Client: My target is a bacterial nucleotidyltransferase domain-containing protein: MSDQLQTTPENQPDYSSYIAGWKRRQQREKAEIEKRRSQARQIAMQATEILKQHGATKVILFGSVLDHTFKLDSDLDLAVEMPSAAWWEWYLKLGEVLQFPIDLVNLGKIKQGFREIILEFGEVIYEDEKWFSGIANAH

The starting minibinder is: QPPRARASRMSASERQRLFDRLKLEYYLEMAREEFGDGEAVEILIELARSSRSPRRRRRLVRYLLRRR

Backbone model:
């Protein structure tokens, strides 16, 4: 402990300006991440329209887009119920067409434990309305 | 308590790491089922190449190296 020198207030480093600059950078990064999250959600809705045209009956948003682990380099994670052939057609092309990194998993092909976690923590953004509209025969 | 209720108490970071691993296993299993083990590597490379995530590319390289 160096207690032999007195520092005068005029000569001390101004740590308050370092803290203010650091806080401003943190706020900008948070704002950038929130802009990217909003873009990712818009991309998810556009992806859903494409997937519906190719036989998807359910689309679930999951992963970091839904929480604070989302970063500027995070993927958009989607789970889908769709025919396997259509999934193979679109699993790479979807991200290329929409210019956003997309992971696409087929709910009917993943292991049950993975499906259950997606269903618990995911957000359903599309599901075939036939089951929810009550159009099925009542008798 | 059922295992799912215990898994639901994972931190968001732990859950995201689990999702990342399970996605890679899913892609590998799909590639193996469709094309056999030899072609599964090429499909994972194509997926990594199309990704805008340098983190996924690094993880893929590490995953493939452990399989040798």
């Amino acid at each position: 402990m160096s207690d032999q020198l007195q520092t005068t207030p005029e000569n001390q480093p101004d740590y308050s300006s370092y803290i203010a600059g650091w806080k401003r950078r943190q706020q900008r990064e948070k704002a950038e991440i929130e802009k990217r999250r909003s873009q990712a959600r818009q991309i998810a809705m556009q992806a859903t329209e494409i997937l519906k045209q190719h036989g998807a009956t359910k689309v679930i948003l999951f992963g970091s887009v839904l929480d604070h682990t989302f970063k500027l380099d995070s993927d958009l994670d989607l789970a889908v119920e769709m025919p396997s052939a259509a999934w193979w057609e679109w699993y790479l092309k979807l991200g290329e067409v929409l210019q956003f990194p997309i992971d696409l998993v087929n709910l009917g092909k993943i292991k049950q434990g993975f499906r259950e976690i997606i269903l618990e923590f995911g957000e359903v953004i599309y599901e075939d309305e036939k089951w929810f509209s009550g159009i099925a025969n009542a008798h | 308590q059922p295992p799912r209720a215990r898994a639901s108490r994972m931190s968001a970071s732990e859950r995201q790491r689990l999702f990342d691993r399970l996605k890679l296993e899913y892609y590998l299993e799909m590639a193996r089922e469709e094309f056999g083990d030899g072609e599964a590597v090429e499909i994972l490379i194509e997926l990594a190449r199309s990704s805008r995530s340098p983190r996924r590319r690094r993880r893929l390289v590490r995953y493939l190296l452990r399989r040798r």

Where do they meet?

Consultant: Along binder helix 2. Its F19 and L22 cover a hydrophobic patch around target F114, K23 pairs with target D77 and D103, and Y26 and Y27 lie against target W87. All structures and outcomes here come from computation, not experiment.

Client: The first step combines A7I/L22P/K23L/P54H. What happens?

Consultant: Predicted binding is greatly reduced, and the binder cannot be placed reliably. Proline probably distorts helix 2 where L22 meets target F114, while leucine cannot make K23's salt bridges. Neither effect is isolated.

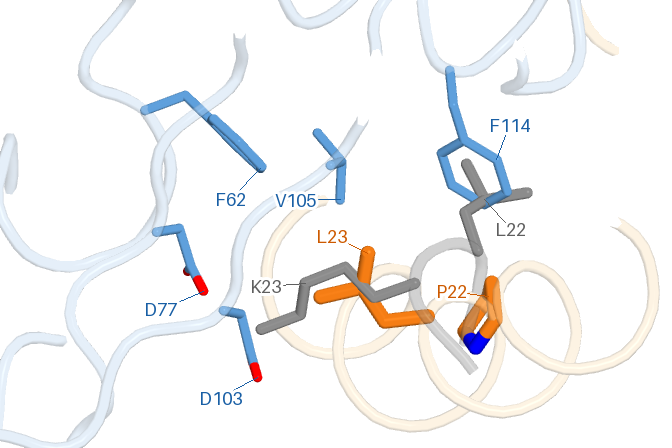
Binder K23L and L22P, old side chains gray and new ones orange, with target F62, D77, D103 and F114 in blue. In every panel, a dashed line is a polar contact in that particular model; the text counts only contacts that most of the models share.

Client: And L18I, in helix 2?

Consultant: Predicted binding is essentially unchanged. Leucine rests on target I117, whereas isoleucine only grazes it, suggesting that this contact matters little. The starting design remains the current lead.

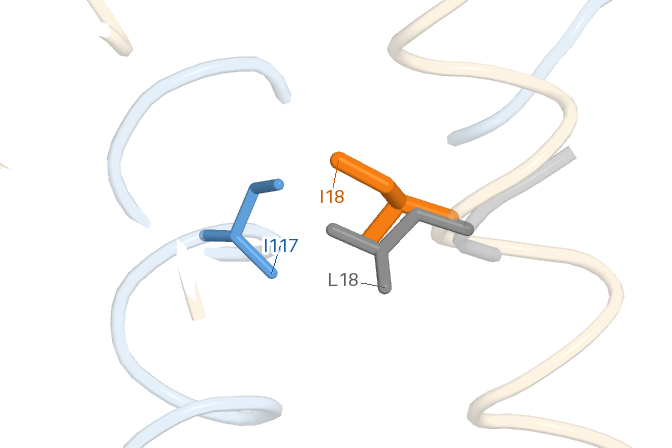
Binder L18I beside target I117.

Client: What about K23M/I43V/S53L/R56M?

Consultant: The modelled interaction gets weaker. Methionine reaches target V105 and F114 but gives up the salt bridges to D77 and D103. The other mutated positions make no lasting target contact, so the lost charge pairing is the likeliest cause.

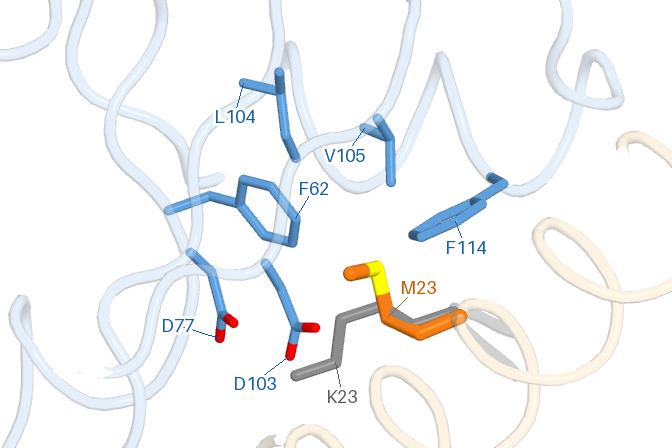
Binder K23M among target D77, D103, V105 and F114.

Client: How does Q16R/F19G/L22Q/E34D fare?

Consultant: It is strongly disfavored by the calculation, with no dependable binding arrangement. Glycine removes the ring that covers target F62, F114 and I117, and glutamine makes position 22 polar. Stripping that hydrophobic face plausibly hurts, though Q16's hydrogen bond to the target S64 backbone is also at stake.

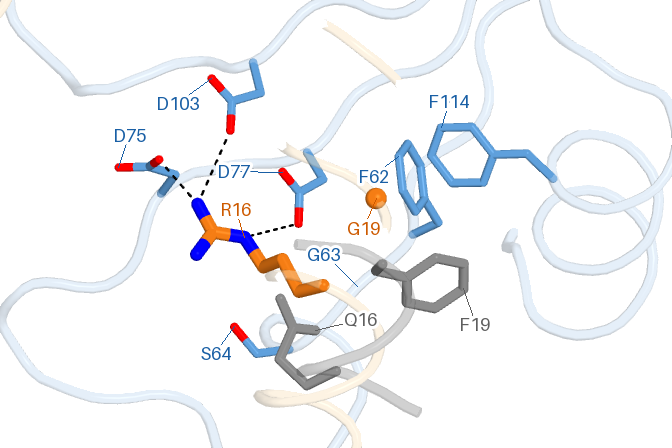
Binder Q16R and F19G with target F62, G63, S64 and F114.

Client: And A12R/R15L/F19W/Y27L, all in helix 2?

Consultant: This is expected to be a far weaker binder, again without a trustworthy placement. Leucines cannot reproduce R15's salt bridge to target D67 or Y27's hydrogen bonds, and tryptophan may crowd the space F19 fills. Their contributions cannot be separated.

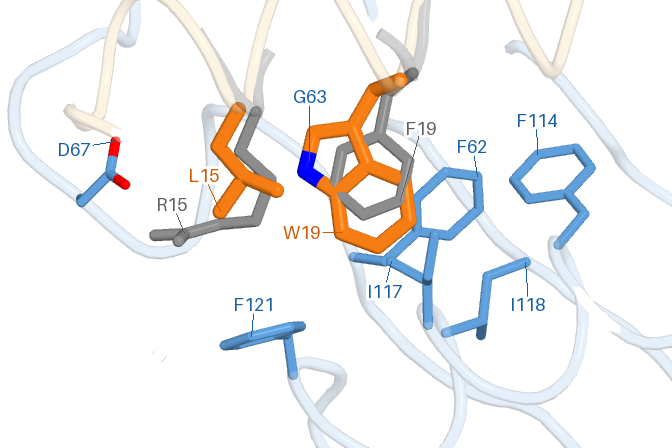
Binder F19W and R15L with target F62, D67, F114 and F121.

Client: What does F19I/K23Y/R52L/R56N do?

Consultant: Predicted binding stays about level. Isoleucine covers less of the hydrophobic patch, and tyrosine trades K23's salt bridges for wider packing and a hydrogen bond to the target D103 backbone. Binder R58 now pairs with target D77 and D103, which may compensate.

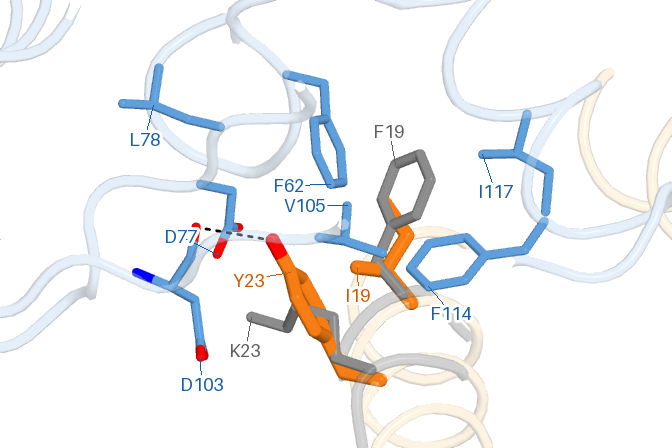
Binder K23Y and F19I with target F62, D77, D103 and I117.

Client: How about L18I/F19Y/F35Y/E46D?

Consultant: The calculation shows no real preference, so the start is still the current lead. Y19 keeps most of phenylalanine's contacts, including target F62, F114 and I117, suggesting that a similar ring fits. Binder positions 35 and 46 stay off the interface.

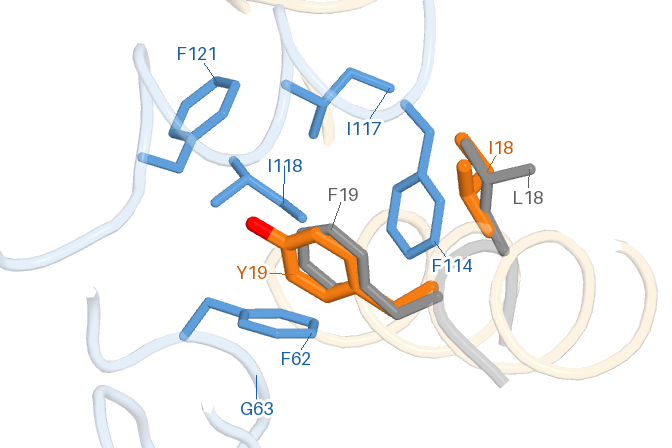
Binder F19Y and L18I with target F62, F114 and I117.

Client: What happens with Y27V alone?

Consultant: It is predicted to impair binding. Valine touches target Y91 but loses tyrosine's packing against W87 and its hydrogen bonds to D103 and the L104 backbone. A short nonpolar side chain seems poorly suited to this partly polar spot.

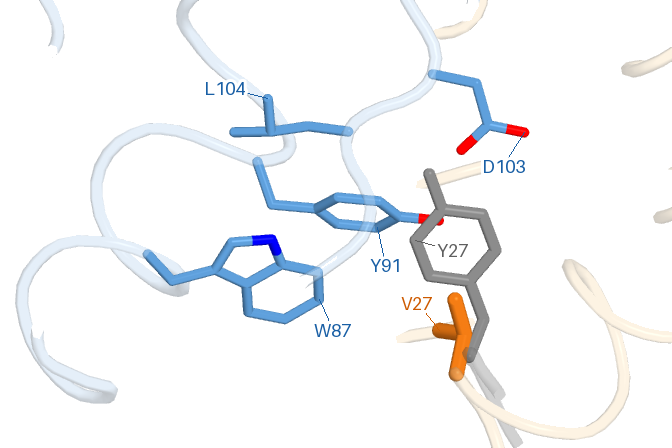
Binder Y27V with target W87, Y91, D103 and L104.

Client: And its neighbor, Y26V?

Consultant: The modelled interaction gets much weaker. Tyrosine nestles among target W87, V105, K109 and I110, hydrogen bonding to W87 and the N106 backbone. Valine reaches only I110 and F114, so both the ring's reach and its hydroxyl probably matter.

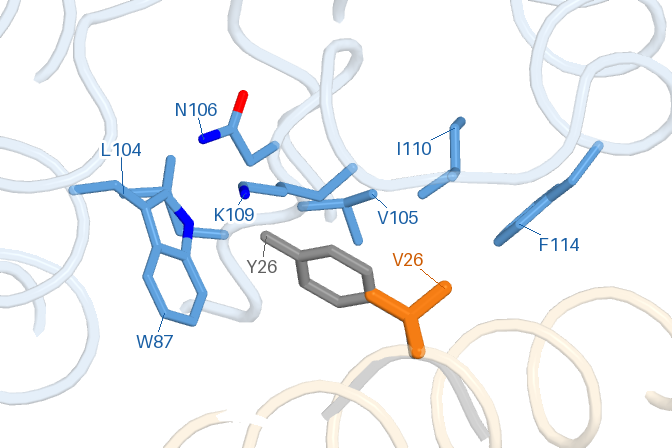
Binder Y26V with target W87, V105, N106, I110 and F114.

Client: What about Y27H?

Consultant: Predicted binding is improved, making this the current lead. Histidine keeps the contact with target W87 and the L104 backbone bond, adds packing against Y91, and releases D103. Binder R57, in helix 4, now pairs with D103 and hydrogen bonds to Y91. The smaller polar ring may let that helix engage while preserving contacts that valine loses.

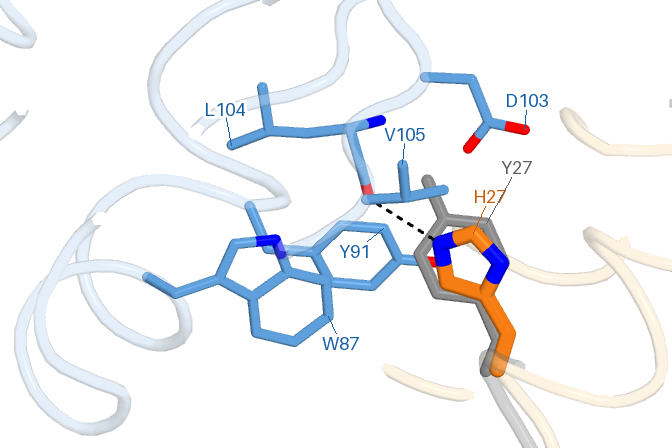
Binder Y27H with target W87, Y91, D103 and L104.

Client: From there, the next step is H27Q/M30Q/E34H/R57F.

Consultant: That set is disfavored by the calculation and is dropped. Q27 bonds to target D103 but leaves W87, Y91 and L104. F57 still touches target Y91, yet cannot form arginine's hydrogen bond or salt bridge. Either loss could contribute.

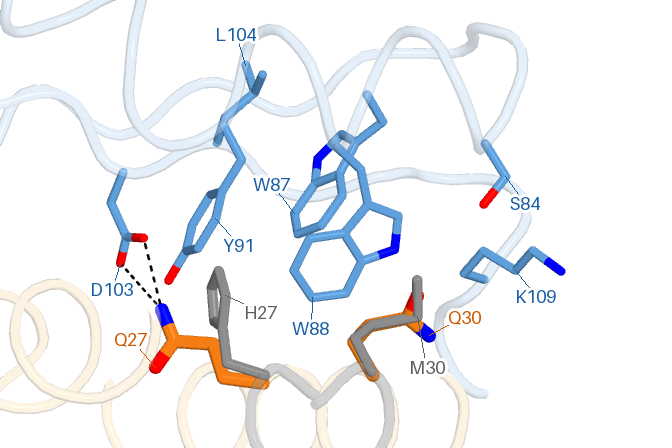
Binder H27Q and M30Q with target W87, W88, Y91 and D103.

Client: And R4V/A12P/S13E/M30Q?

Consultant: The modelled interaction gets stronger, and these mutations join Y27H in the current lead. Unlike R4, V4 sits against target E116 and E120, while binder P3 and A7 settle onto target I117. Early in helix 2, where contact is marginal beforehand, P12 leans on target H68 and E13 hydrogen bonds to it. Q30 keeps methionine's partners, target W88 and K109. Recruiting helix 1 plausibly helps, but no single mutation can take the credit.

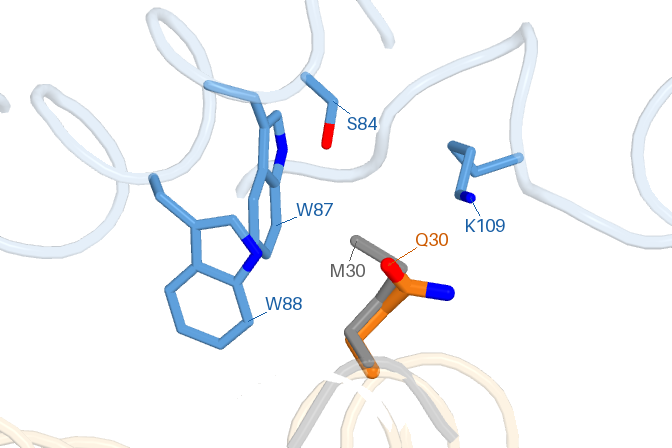
Binder M30Q with target W87, W88 and K109.

Client: What does E29Q do?

Consultant: Predicted binding is practically unchanged, and E29 stays. Its salt bridge from helix 2 to target K111 fades to a glancing contact with glutamine. The pair seems to add little, perhaps because water competes for both charges.

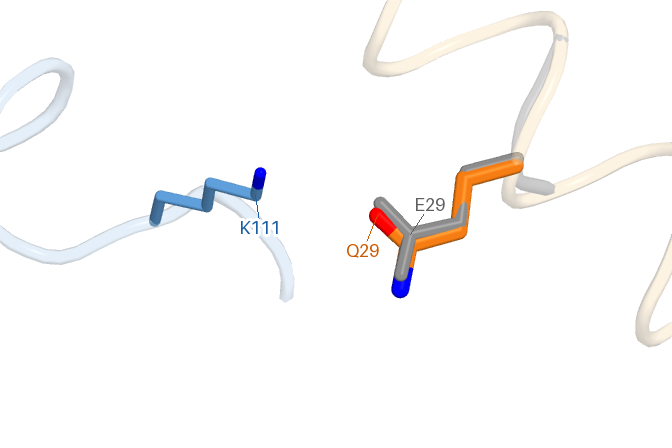
Binder E29Q beside target K111.

Client: How about R15E/Y26F/E33Q/P54E?

Consultant: Predicted binding is sharply reduced. E15 gives up arginine's contact with target F121 and puts a negative charge near D67. F26 retains its packing but cannot bond to the target N106 backbone, and Q33 loses a salt bridge to target K109. Helix 1 also sheds contacts. These costs may add up.

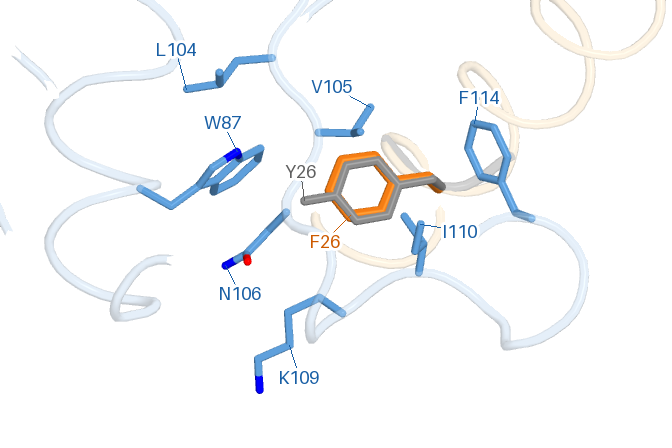
Binder Y26F with target W87, V105, N106 and K109.

Client: And F35L?

Consultant: This is expected to be a weaker binder, so F35 stays. In the current lead, this helix 2 ring rests on target W88, which leucine fails to hold. Binder H27 also loses its contacts with target Y91 and L104, suggesting that F35 helps position the helix.

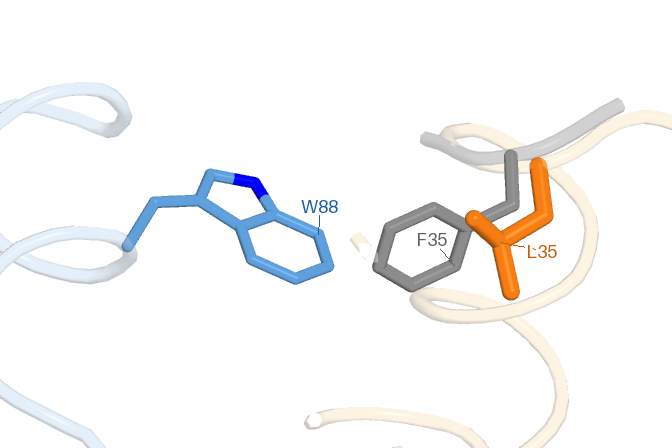
Binder F35L beside target W88.

Client: What about Y26F/H27Q/E34H/L65E?

Consultant: It is predicted to impair binding. F26 again lacks the bond to target N106, Q27 loses target W87 and L104, and E65 removes helix 4's leucine from its hydrophobic partner, target L92. Binder R57 also lets go of target Y91 and D103. No single loss can be blamed.

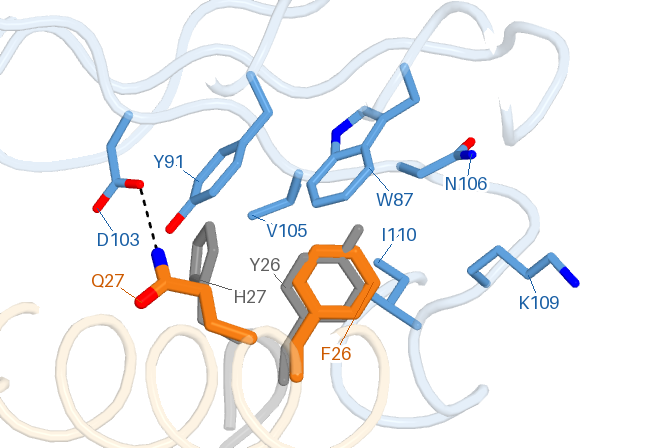
Binder Y26F and H27Q with target W87, Y91, D103 and N106.

Client: Which design comes out best overall?

Consultant: The one carrying R4V/A12P/S13E/Y27H/M30Q, expected to be a far stronger binder than the start: QPPVARASRMSPEERQRLFDRLKLEYHLEQAREEFGDGEAVEILIELARSSRSPRRRRRLVRYLLRRR

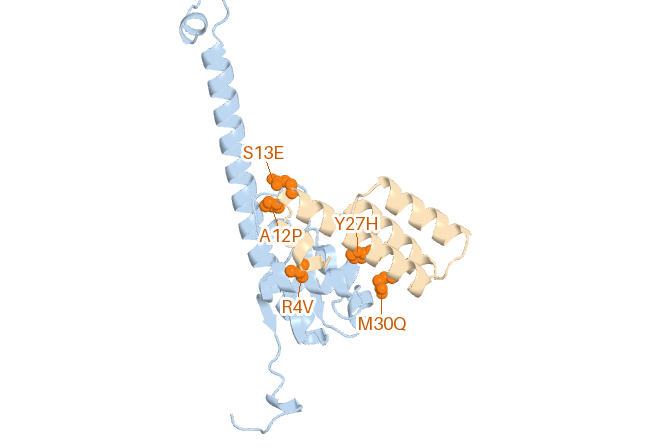
The whole final complex, target pale blue and binder pale orange, with side chains that differ from the start as orange spheres.

Client: So what does this target want from a binder?

Consultant: The predictions favor an intact helix 2 with tyrosine at 26, packing against target W87 and bonding to the N106 backbone. They favor a polar ring at 27, histidine over tyrosine, and phenylalanine at 35 against target W88. The patch around target F62 and F114 suits phenylalanine or tyrosine at 19, alongside L22. Target D77 and D103 appear to want a positive partner, such as binder K23 or R58.

Around that core, the favored design rests helix 1 near target I117, puts P12 and E13 against target H68, and offers R57 and L65 from helix 4 to target Y91 and L92. Binder positions 18 and 29 tolerate conservative mutations. The calculation disfavors valine at 26 or 27 and leucine at 35. Less certainly, since these come only in combinations, it argues against proline at 22, glycine or tryptophan at 19, losing the Y26 hydroxyl, and a negative charge facing target D67.